# Fitting an antibody to a charged helical surface of XerC

A surface that mixes arginines with nonpolar side chains poses a chemical problem. Burying the nonpolar groups is favorable, but covering the charges strips away water that a binder must replace with polar partners. The core-binding domain of the tyrosine recombinase XerC from Pediococcus pentosaceus presents such a site, and our binder is an antibody Fv. All structures and outcomes here are computed, and none has been confirmed by experiment.

Target sequence: MELISLFKQYLTVERQYSEKTVTAYLEDIDAFQKFLTDTGDKTDLLLVDRFDVNVYMSYLFDRHLARTSISRKVSALRSFYRFLV

Starting Fv: VH: EVQLVESGGGLVQPGGSLRLSCAASGFTFSDDDMNWVRQAPGKGLEWVGEIENKYDDGTTHYAESVKGRFTISRDDSKNSLYLQMNSLKTEDTAVYYCAREVDDLFAYFFGEPVEAPWGQGTTVTVSS VL: DIVMTQTPLSLSVTPGQPASISCKSSQSLSLRGFGNDLNWVLQKPGQSPQRLIYEASNRASGVPDRFSGSGSGTDFTLKISRVEAEDVGVYYCMQTLKLLTFGQGTKLEIK

Predicted starting complex, target first:
């Protein structure tokens, strides 16, 4: 089963988050994965570290995303990597 | 500067109810998970429960010892955390603290403060 | 729940001497690639707890450099290189990887 599909199941079944939250978090993880693929050779989310996240956050700031949009992306990443524990 | 101020403690009889409040300032309250922690006289620190941030739908979790009796809520518009305590027992006698959960591993991309101070606490005494 | 076990539970230290406190967790506190969710907290007599160390080894703001944290995974250590009278209190390790849990506490006294 794909890692993203397992994360969706975790959010929906174990955490029982709203459909809006689940959709937003999946979109945020997809965007992060696309960034990693576009800017480097790291395609496995299991190999991500703090420096990869810092680079992504710098990218988001440079694109002038609203603070609330970046906050939600941080929350999604936090939820994803806690799910992997 | 990050501040947490607990209030609402007092003397209550077993079986009674009490509502604690925690006023937060100096950080983006709605972005953080918040916890209640207590300390019985002469004892160590004990987790009571948490309420997650707005992006996690404000989901709550409780220690088994309080589940079904205590309810955590938050009002992000007032930067306030609440603990509703019902069916109180003498073993609930403690100083109650609210605590900010700072995820240092992901925090601080916005220049948010990293402080995780504890408030002064508020004392709950359950005695007949 | 992640069980946190501290040793010793009590320490009596001559001023100027070092002190060391161990904390062991029932599960690894390592979040792969991101570090360890282990904190050290001090509660001085009559005061609220205050955070000393976060991410296992980082000193919180205002904490003297005689305090140091080390360790990873399941084994962590807090060291005080030269104990001072103001260091008296109860030290707790605390994990934030999952639902918050604390060690039993280590009472530090000056002899």

Binder residues carry H: for the heavy chain or L: for the light chain, while target residues have no prefix. Numbering is sequential along each chain. Each mutant is built on, and compared with, the best design so far, called the baseline.

## L:F34D

L:F34D is predicted to impair binding. In CDR-L1, L:Phe34 lies against Val48, Asp49, Arg50, Val53 and Tyr81, whereas the aspartate finds no lasting partner. A small, strongly hydrated carboxylate is probably a poor substitute for a ring covering this patch. L:Leu31 gains contact with Val85, but the starting design remains the baseline.

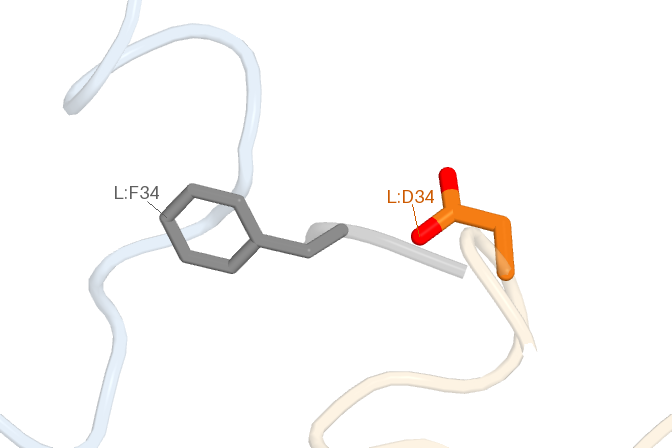
L:F34D, with the old binder laid onto the new pose, shows the old side chain in gray and the new in orange; target residues, blue in close-ups, are too distant to appear here. In every panel, a dashed line is a polar contact in that particular model; the text follows the consensus of the predictions, so the two can differ.

## H:E112D and L:D37Y

In terms of predicted binding, H:E112D with L:D37Y leaves the binder on par with the baseline. The shorter acid at H:112 in CDR-H3 preserves the salt bridge to Arg67. In CDR-L1, L:Asp37 has no steady contact, and the tyrosine only grazes Arg78 and Arg82, while H:Asp103 loses its packing against Arg78. Neither mutation is kept.

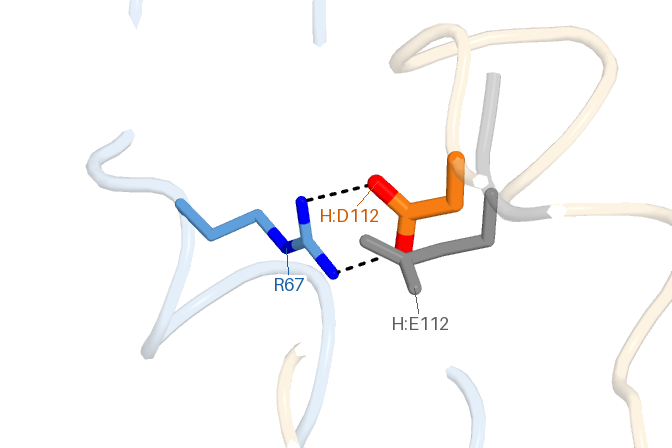
H:E112D is shown beside target Arg67.

## H:D56A

Relative to the baseline, H:D56A raises predicted affinity. In CDR-H2, H:Asp56 hydrogen-bonds to Tyr17 and Tyr25 and rests against Tyr17. Alanine retains only the packing. Nearby, H:Glu52 settles against Tyr17, and H:Asp57 stops packing against Thr21.

Why might giving up hydrogen bonds help? They may not repay the cost of dehydrating a carboxylate, especially in a loop already crowded with acids. This mutant becomes the baseline.

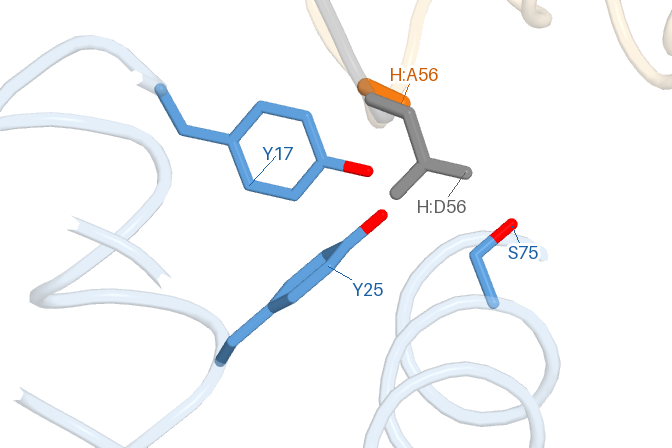
H:D56A is shown with target Tyr17, Tyr25 and Ser75.

## H:D31W and H:Y55I

Together, H:D31W and H:Y55I are expected to weaken binding. H:Asp31 in CDR-H1 forms a salt bridge with Arg67 and a hydrogen bond with Ser71, while tryptophan merely leans on Arg67. H:Tyr55 in CDR-H2 makes a backbone hydrogen bond to Tyr25 and covers Thr68, Ser71, Arg72 and Ser75, but isoleucine reaches only Arg72.

The H:Thr28 hydrogen bond to Arg67 also disappears, as does packing of H:Phe106 against Val74 and L:Leu97 against Val85. Either mutation could explain the decline, and both are dropped.

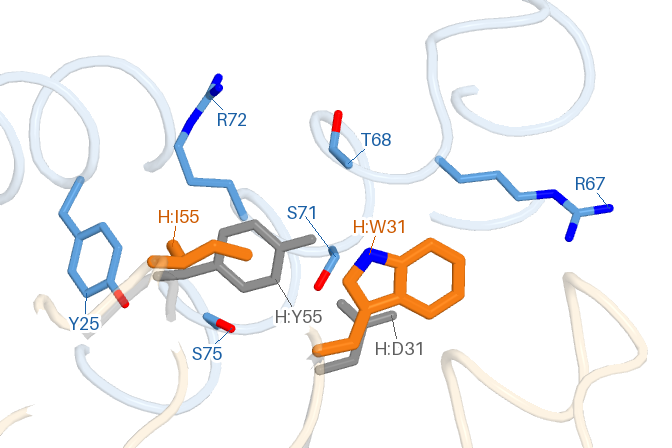
H:D31W and H:Y55I are shown among target Tyr25, Arg67, Thr68, Ser71, Arg72 and Ser75.

## H:N53Y and L:F34L

In modelled binding, H:N53Y with L:F34L makes the binder far inferior to the baseline. H:Asn53 in CDR-H2 hydrogen-bonds to Ser75; tyrosine keeps that bond, packs there and adds hydrogen bonding to Ser71. At L:34, leucine loses phenylalanine's backbone hydrogen bond to Arg50, but still touches Val53 and Tyr81 and adds Leu77 and Arg78. These contacts do not explain so large a decline, and the baseline stands.

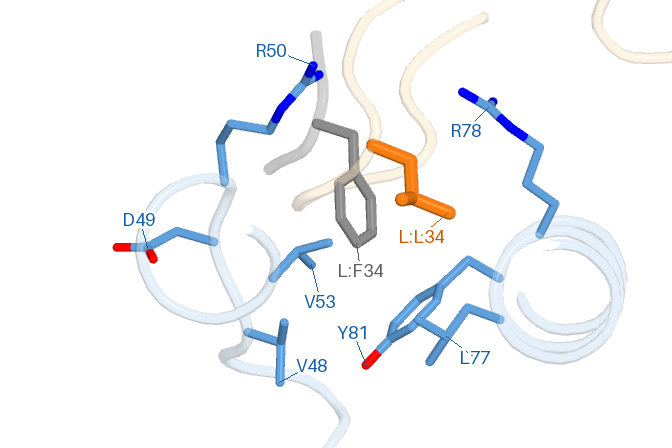
L:F34L is shown with target Val48, Asp49, Arg50, Val53, Leu77, Arg78 and Tyr81.

## H:F106L and H:F109E

Against the baseline, H:F106L with H:F109E raises computed affinity. Both lie in CDR-H3. Leucine at H:106 contacts Ser71 and Val74 just as phenylalanine does, suggesting that a ring is unnecessary there. H:Phe109 spans Asn54, Met57 and Ser58, whereas glutamate retains only Met57.

Elsewhere, H:Asp57 regains its packing against Thr21, while H:Thr59 loses packing against Tyr17 and H:Glu112 against Arg67. The contacts offer no clear cause for the gain, and neither mutation can be credited alone. Both are carried forward.

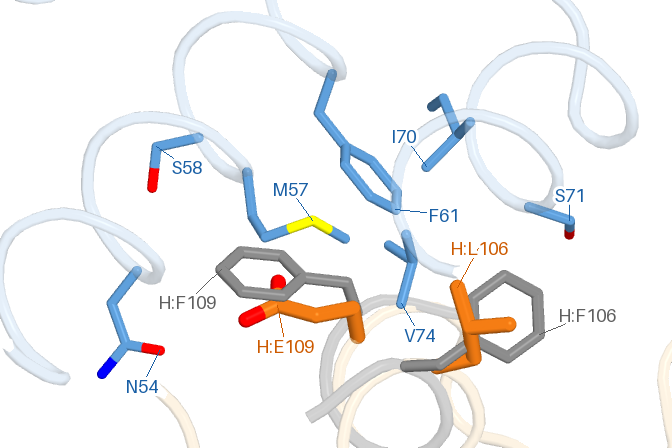
H:F106L and H:F109E are shown with target Asn54, Met57, Ser58, Phe61, Ile70, Ser71 and Val74.

## H:T28W and H:D104Q

H:T28W with H:D104Q is predicted to make no real difference to binding. H:Thr28 in CDR-H1 both hydrogen-bonds to Arg67 and packs against it, and tryptophan keeps just the packing. At H:104 in CDR-H3, aspartate and glutamine alike only brush Arg78. L:Arg32 gains packing against Val48. These small changes may offset one another, and the pair is set aside.

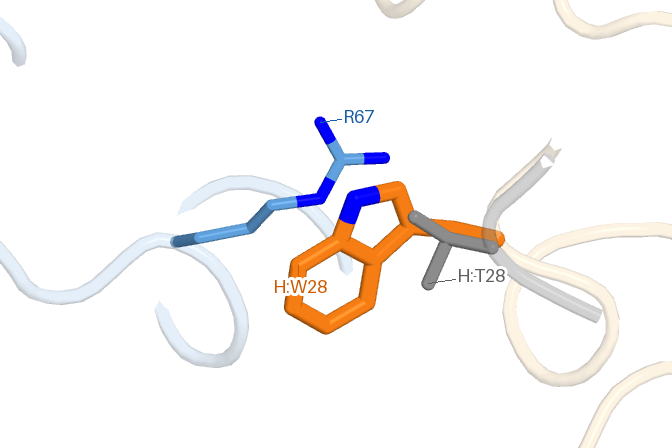
H:T28W is shown beside target Arg67.

## H:E109F and L:S30F

For binding the target, H:E109F with L:S30F is expected to make the binder superior to the baseline. Glutamate at H:109 touches only Met57, while the restored phenylalanine also meets Asn54. At L:30 in CDR-L1, serine and phenylalanine both scarcely reach Val85.

An aromatic ring generally suits methionine better than a carboxylate does, so H:109 is a plausible source of the gain, although this pair cannot establish that. Both mutations enter the baseline.

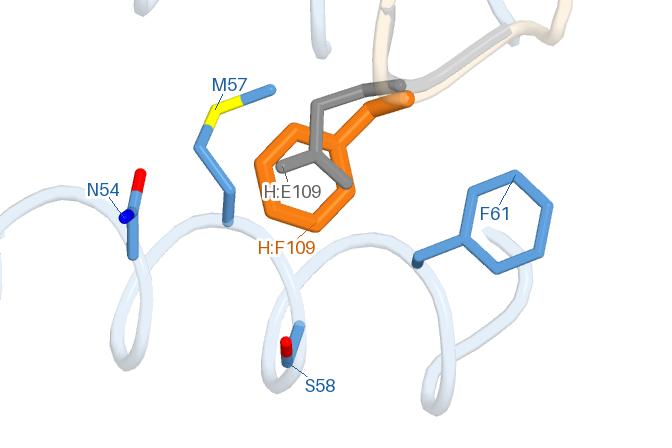
H:E109F is shown with target Asn54, Met57, Ser58 and Phe61.

## H:D31N and L:F34W

H:D31N with L:F34W impairs modelled binding. Neutral asparagine at H:31 gives up the Arg67 salt bridge, and the hydrogen bond to Ser71 fades to a marginal contact. Tryptophan at L:34 preserves the backbone hydrogen bond to Arg50 and the packing against Val53, Leu77 and Arg78, and extends to Val74.

H:Leu105 shifts from Val74 to Val53, perhaps displaced by the larger ring. H:Thr28 loses its bond to Arg67 and H:Asp57 its packing against Thr21, although H:Phe109 and H:Glu112 gain packing. Lost charge or added bulk could be responsible, and neither mutation is kept.

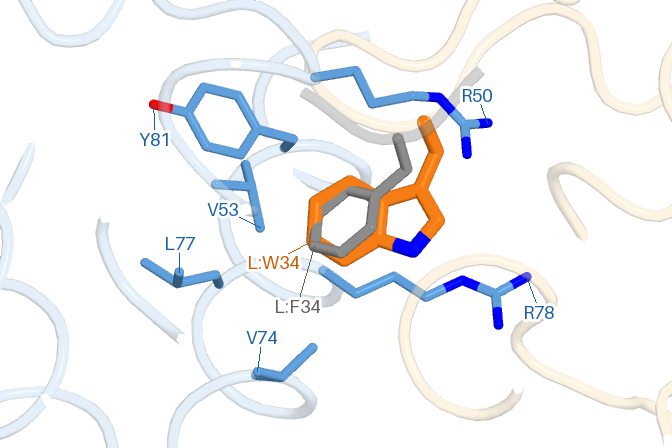
L:F34W is shown with target Arg50, Val53, Val74, Leu77, Arg78 and Tyr81.

## L:A60D

L:A60D keeps predicted affinity at about the baseline level. Neither alanine nor aspartate at this CDR-L2 position holds a contact with the target. H:Asp104 acquires salt bridges to Arg50 and Arg78, but they bring no evident benefit, so the baseline is unchanged.

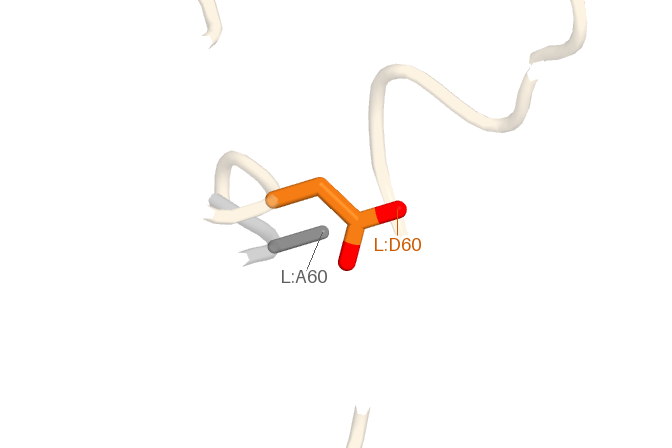
L:A60D is shown with no target residue near enough to draw.

## L:D37S and L:L97N

In terms of predicted binding, L:D37S with L:L97N makes the binder inferior to the baseline. Serine at L:37 loses aspartate's faint contact with Arg82. In CDR-L3, L:Leu97 makes a backbone hydrogen bond to Arg82 and rests on Val85, whereas asparagine only skims them.

Leucine's nonpolar contact may hold the backbone in position for that bond, though a contribution from L:D37S cannot be excluded. Both mutations are dropped.

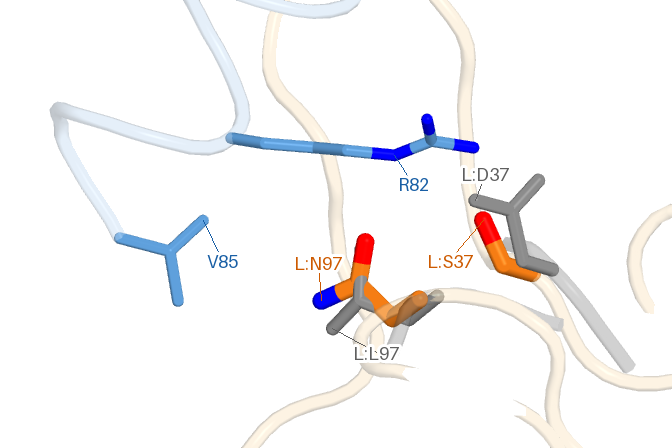
L:L97N and L:D37S are shown with target Arg82 and Val85.

## L:D37E

Compared with the baseline, L:D37E leaves computed affinity essentially level. Aspartate hardly reaches Arg82, but the longer glutamate forms salt bridges with Arg78 and Arg82. H:Leu106 also picks up Ile70. The new attraction may only just repay the cost of dehydrating and ordering flexible charged side chains. The mutation is not retained.

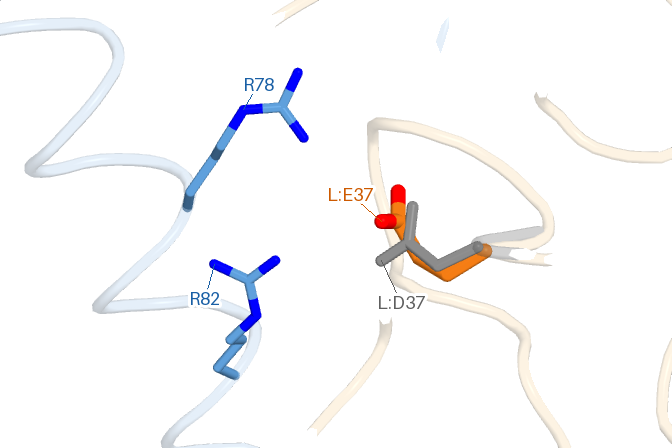
L:D37E is shown with target Arg78 and Arg82.

## H:L105T and L:G33K

H:L105T with L:G33K is predicted to impair binding severely. H:Leu105 in CDR-H3 spans Met57 and Val74, while the smaller, more polar threonine keeps only Met57. L:Gly33 in CDR-L1 lightly touches Val48, Asp49, Arg50 and Val53. Lysine there hydrogen-bonds to the Val48 backbone and presses against Val48, Asp49, Val53 and Tyr81.

The changes spread. H:Tyr55, H:Phe109 and L:Asp37 gain contacts, while H:Thr28 loses its bond to Arg67, and H:Asp57 and H:Asp103 lose packing. Poorer nonpolar burial, or strain from replacing a flexible glycine, could outweigh the gains. The baseline stands.

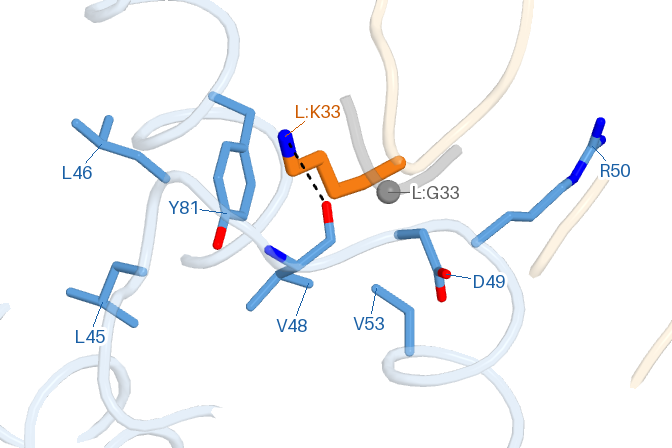
L:G33K is shown with target Leu45, Leu46, Val48, Asp49, Arg50, Val53 and Tyr81.

## H:D104E

In modelled binding, H:D104E puts the binder on par with the baseline. Either acid at this CDR-H3 position makes only glancing contact with Arg78, so the added length appears to offer nothing. Aspartate stays.

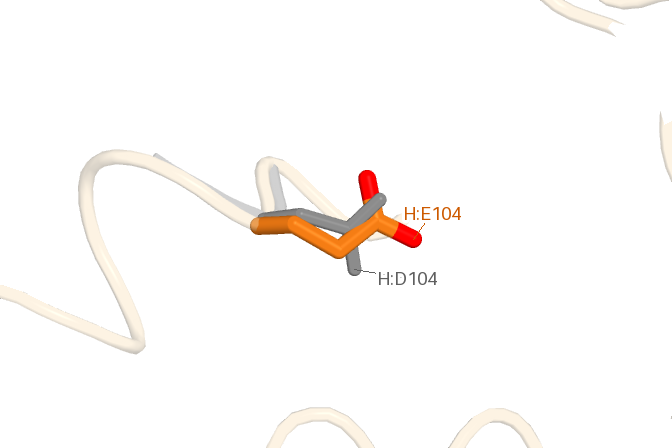
H:D104E is shown without target residues, as none lies close enough to draw.

## H:D104E and H:E115A

H:D104E with H:E115A holds expected affinity near the baseline. Glutamate at H:104 again only brushes Arg78, and H:115, further along CDR-H3, has no steady contact as either glutamate or alanine. Since H:D104E alone is neutral, the charge at H:115 seems dispensable. Neither mutation is adopted.

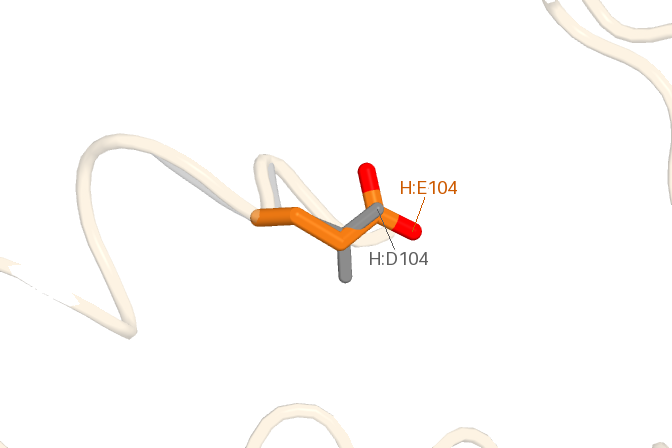
H:D104E is shown in this paired mutant, with no target residue close enough to draw.

## The best design and what the target favors

The best design in the series comes from the H:E109F and L:S30F mutant, and its predicted binding is far better than that of the start, with a confidently modelled interface. Because H:109 returns to phenylalanine, the net mutations are H:D56A, H:F106L and L:S30F.

Final Fv: VH: EVQLVESGGGLVQPGGSLRLSCAASGFTFSDDDMNWVRQAPGKGLEWVGEIENKYADGTTHYAESVKGRFTISRDDSKNSLYLQMNSLKTEDTAVYYCAREVDDLLAYFFGEPVEAPWGQGTTVTVSS VL: DIVMTQTPLSLSVTPGQPASISCKSSQSLFLRGFGNDLNWVLQKPGQSPQRLIYEASNRASGVPDRFSGSGSGTDFTLKISRVEAEDVGVYYCMQTLKLLTFGQGTKLEIK

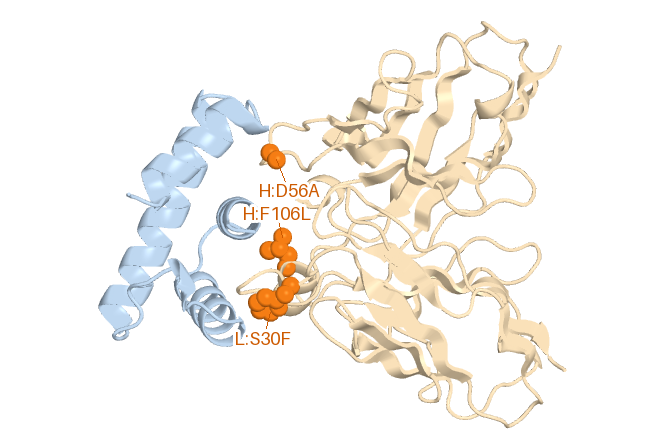
The whole final complex shows the target in pale blue and the binder in pale orange, with side chains that differ from the start as orange spheres.

The predictions favor nonpolar side chains against the target's helices: H:Leu105 and H:Leu106 around Val74, H:Phe109 on Met57, L:Phe34 by Val53 and Leu77, and L:Leu97 on Val85. H:Tyr55 covers Ser71, Arg72 and Ser75, and alanine is preferred to aspartate at H:56, beside Tyr17. H:Phe110 against Phe61 and Ile70, and L:Arg32 along the Leu46 and Val48 backbone, also carry the interface but are never varied.

The favored design meets the arginines with acids: H:Asp31 and H:Glu112 at Arg67, and the unvaried H:Glu52 at Arg15, H:Asp103 at Arg78 and L:Glu55 at Arg50. Further salt bridges bring no predicted gain.

The clearest thing to avoid is aspartate at L:34. With less certainty, because the evidence comes from paired mutations, the predictions also disfavor resizing L:Phe34, removing the charge at H:31 or the ring at H:55, enlarging H:Asn53 or L:Gly33, and making H:Leu105 or L:Leu97 polar.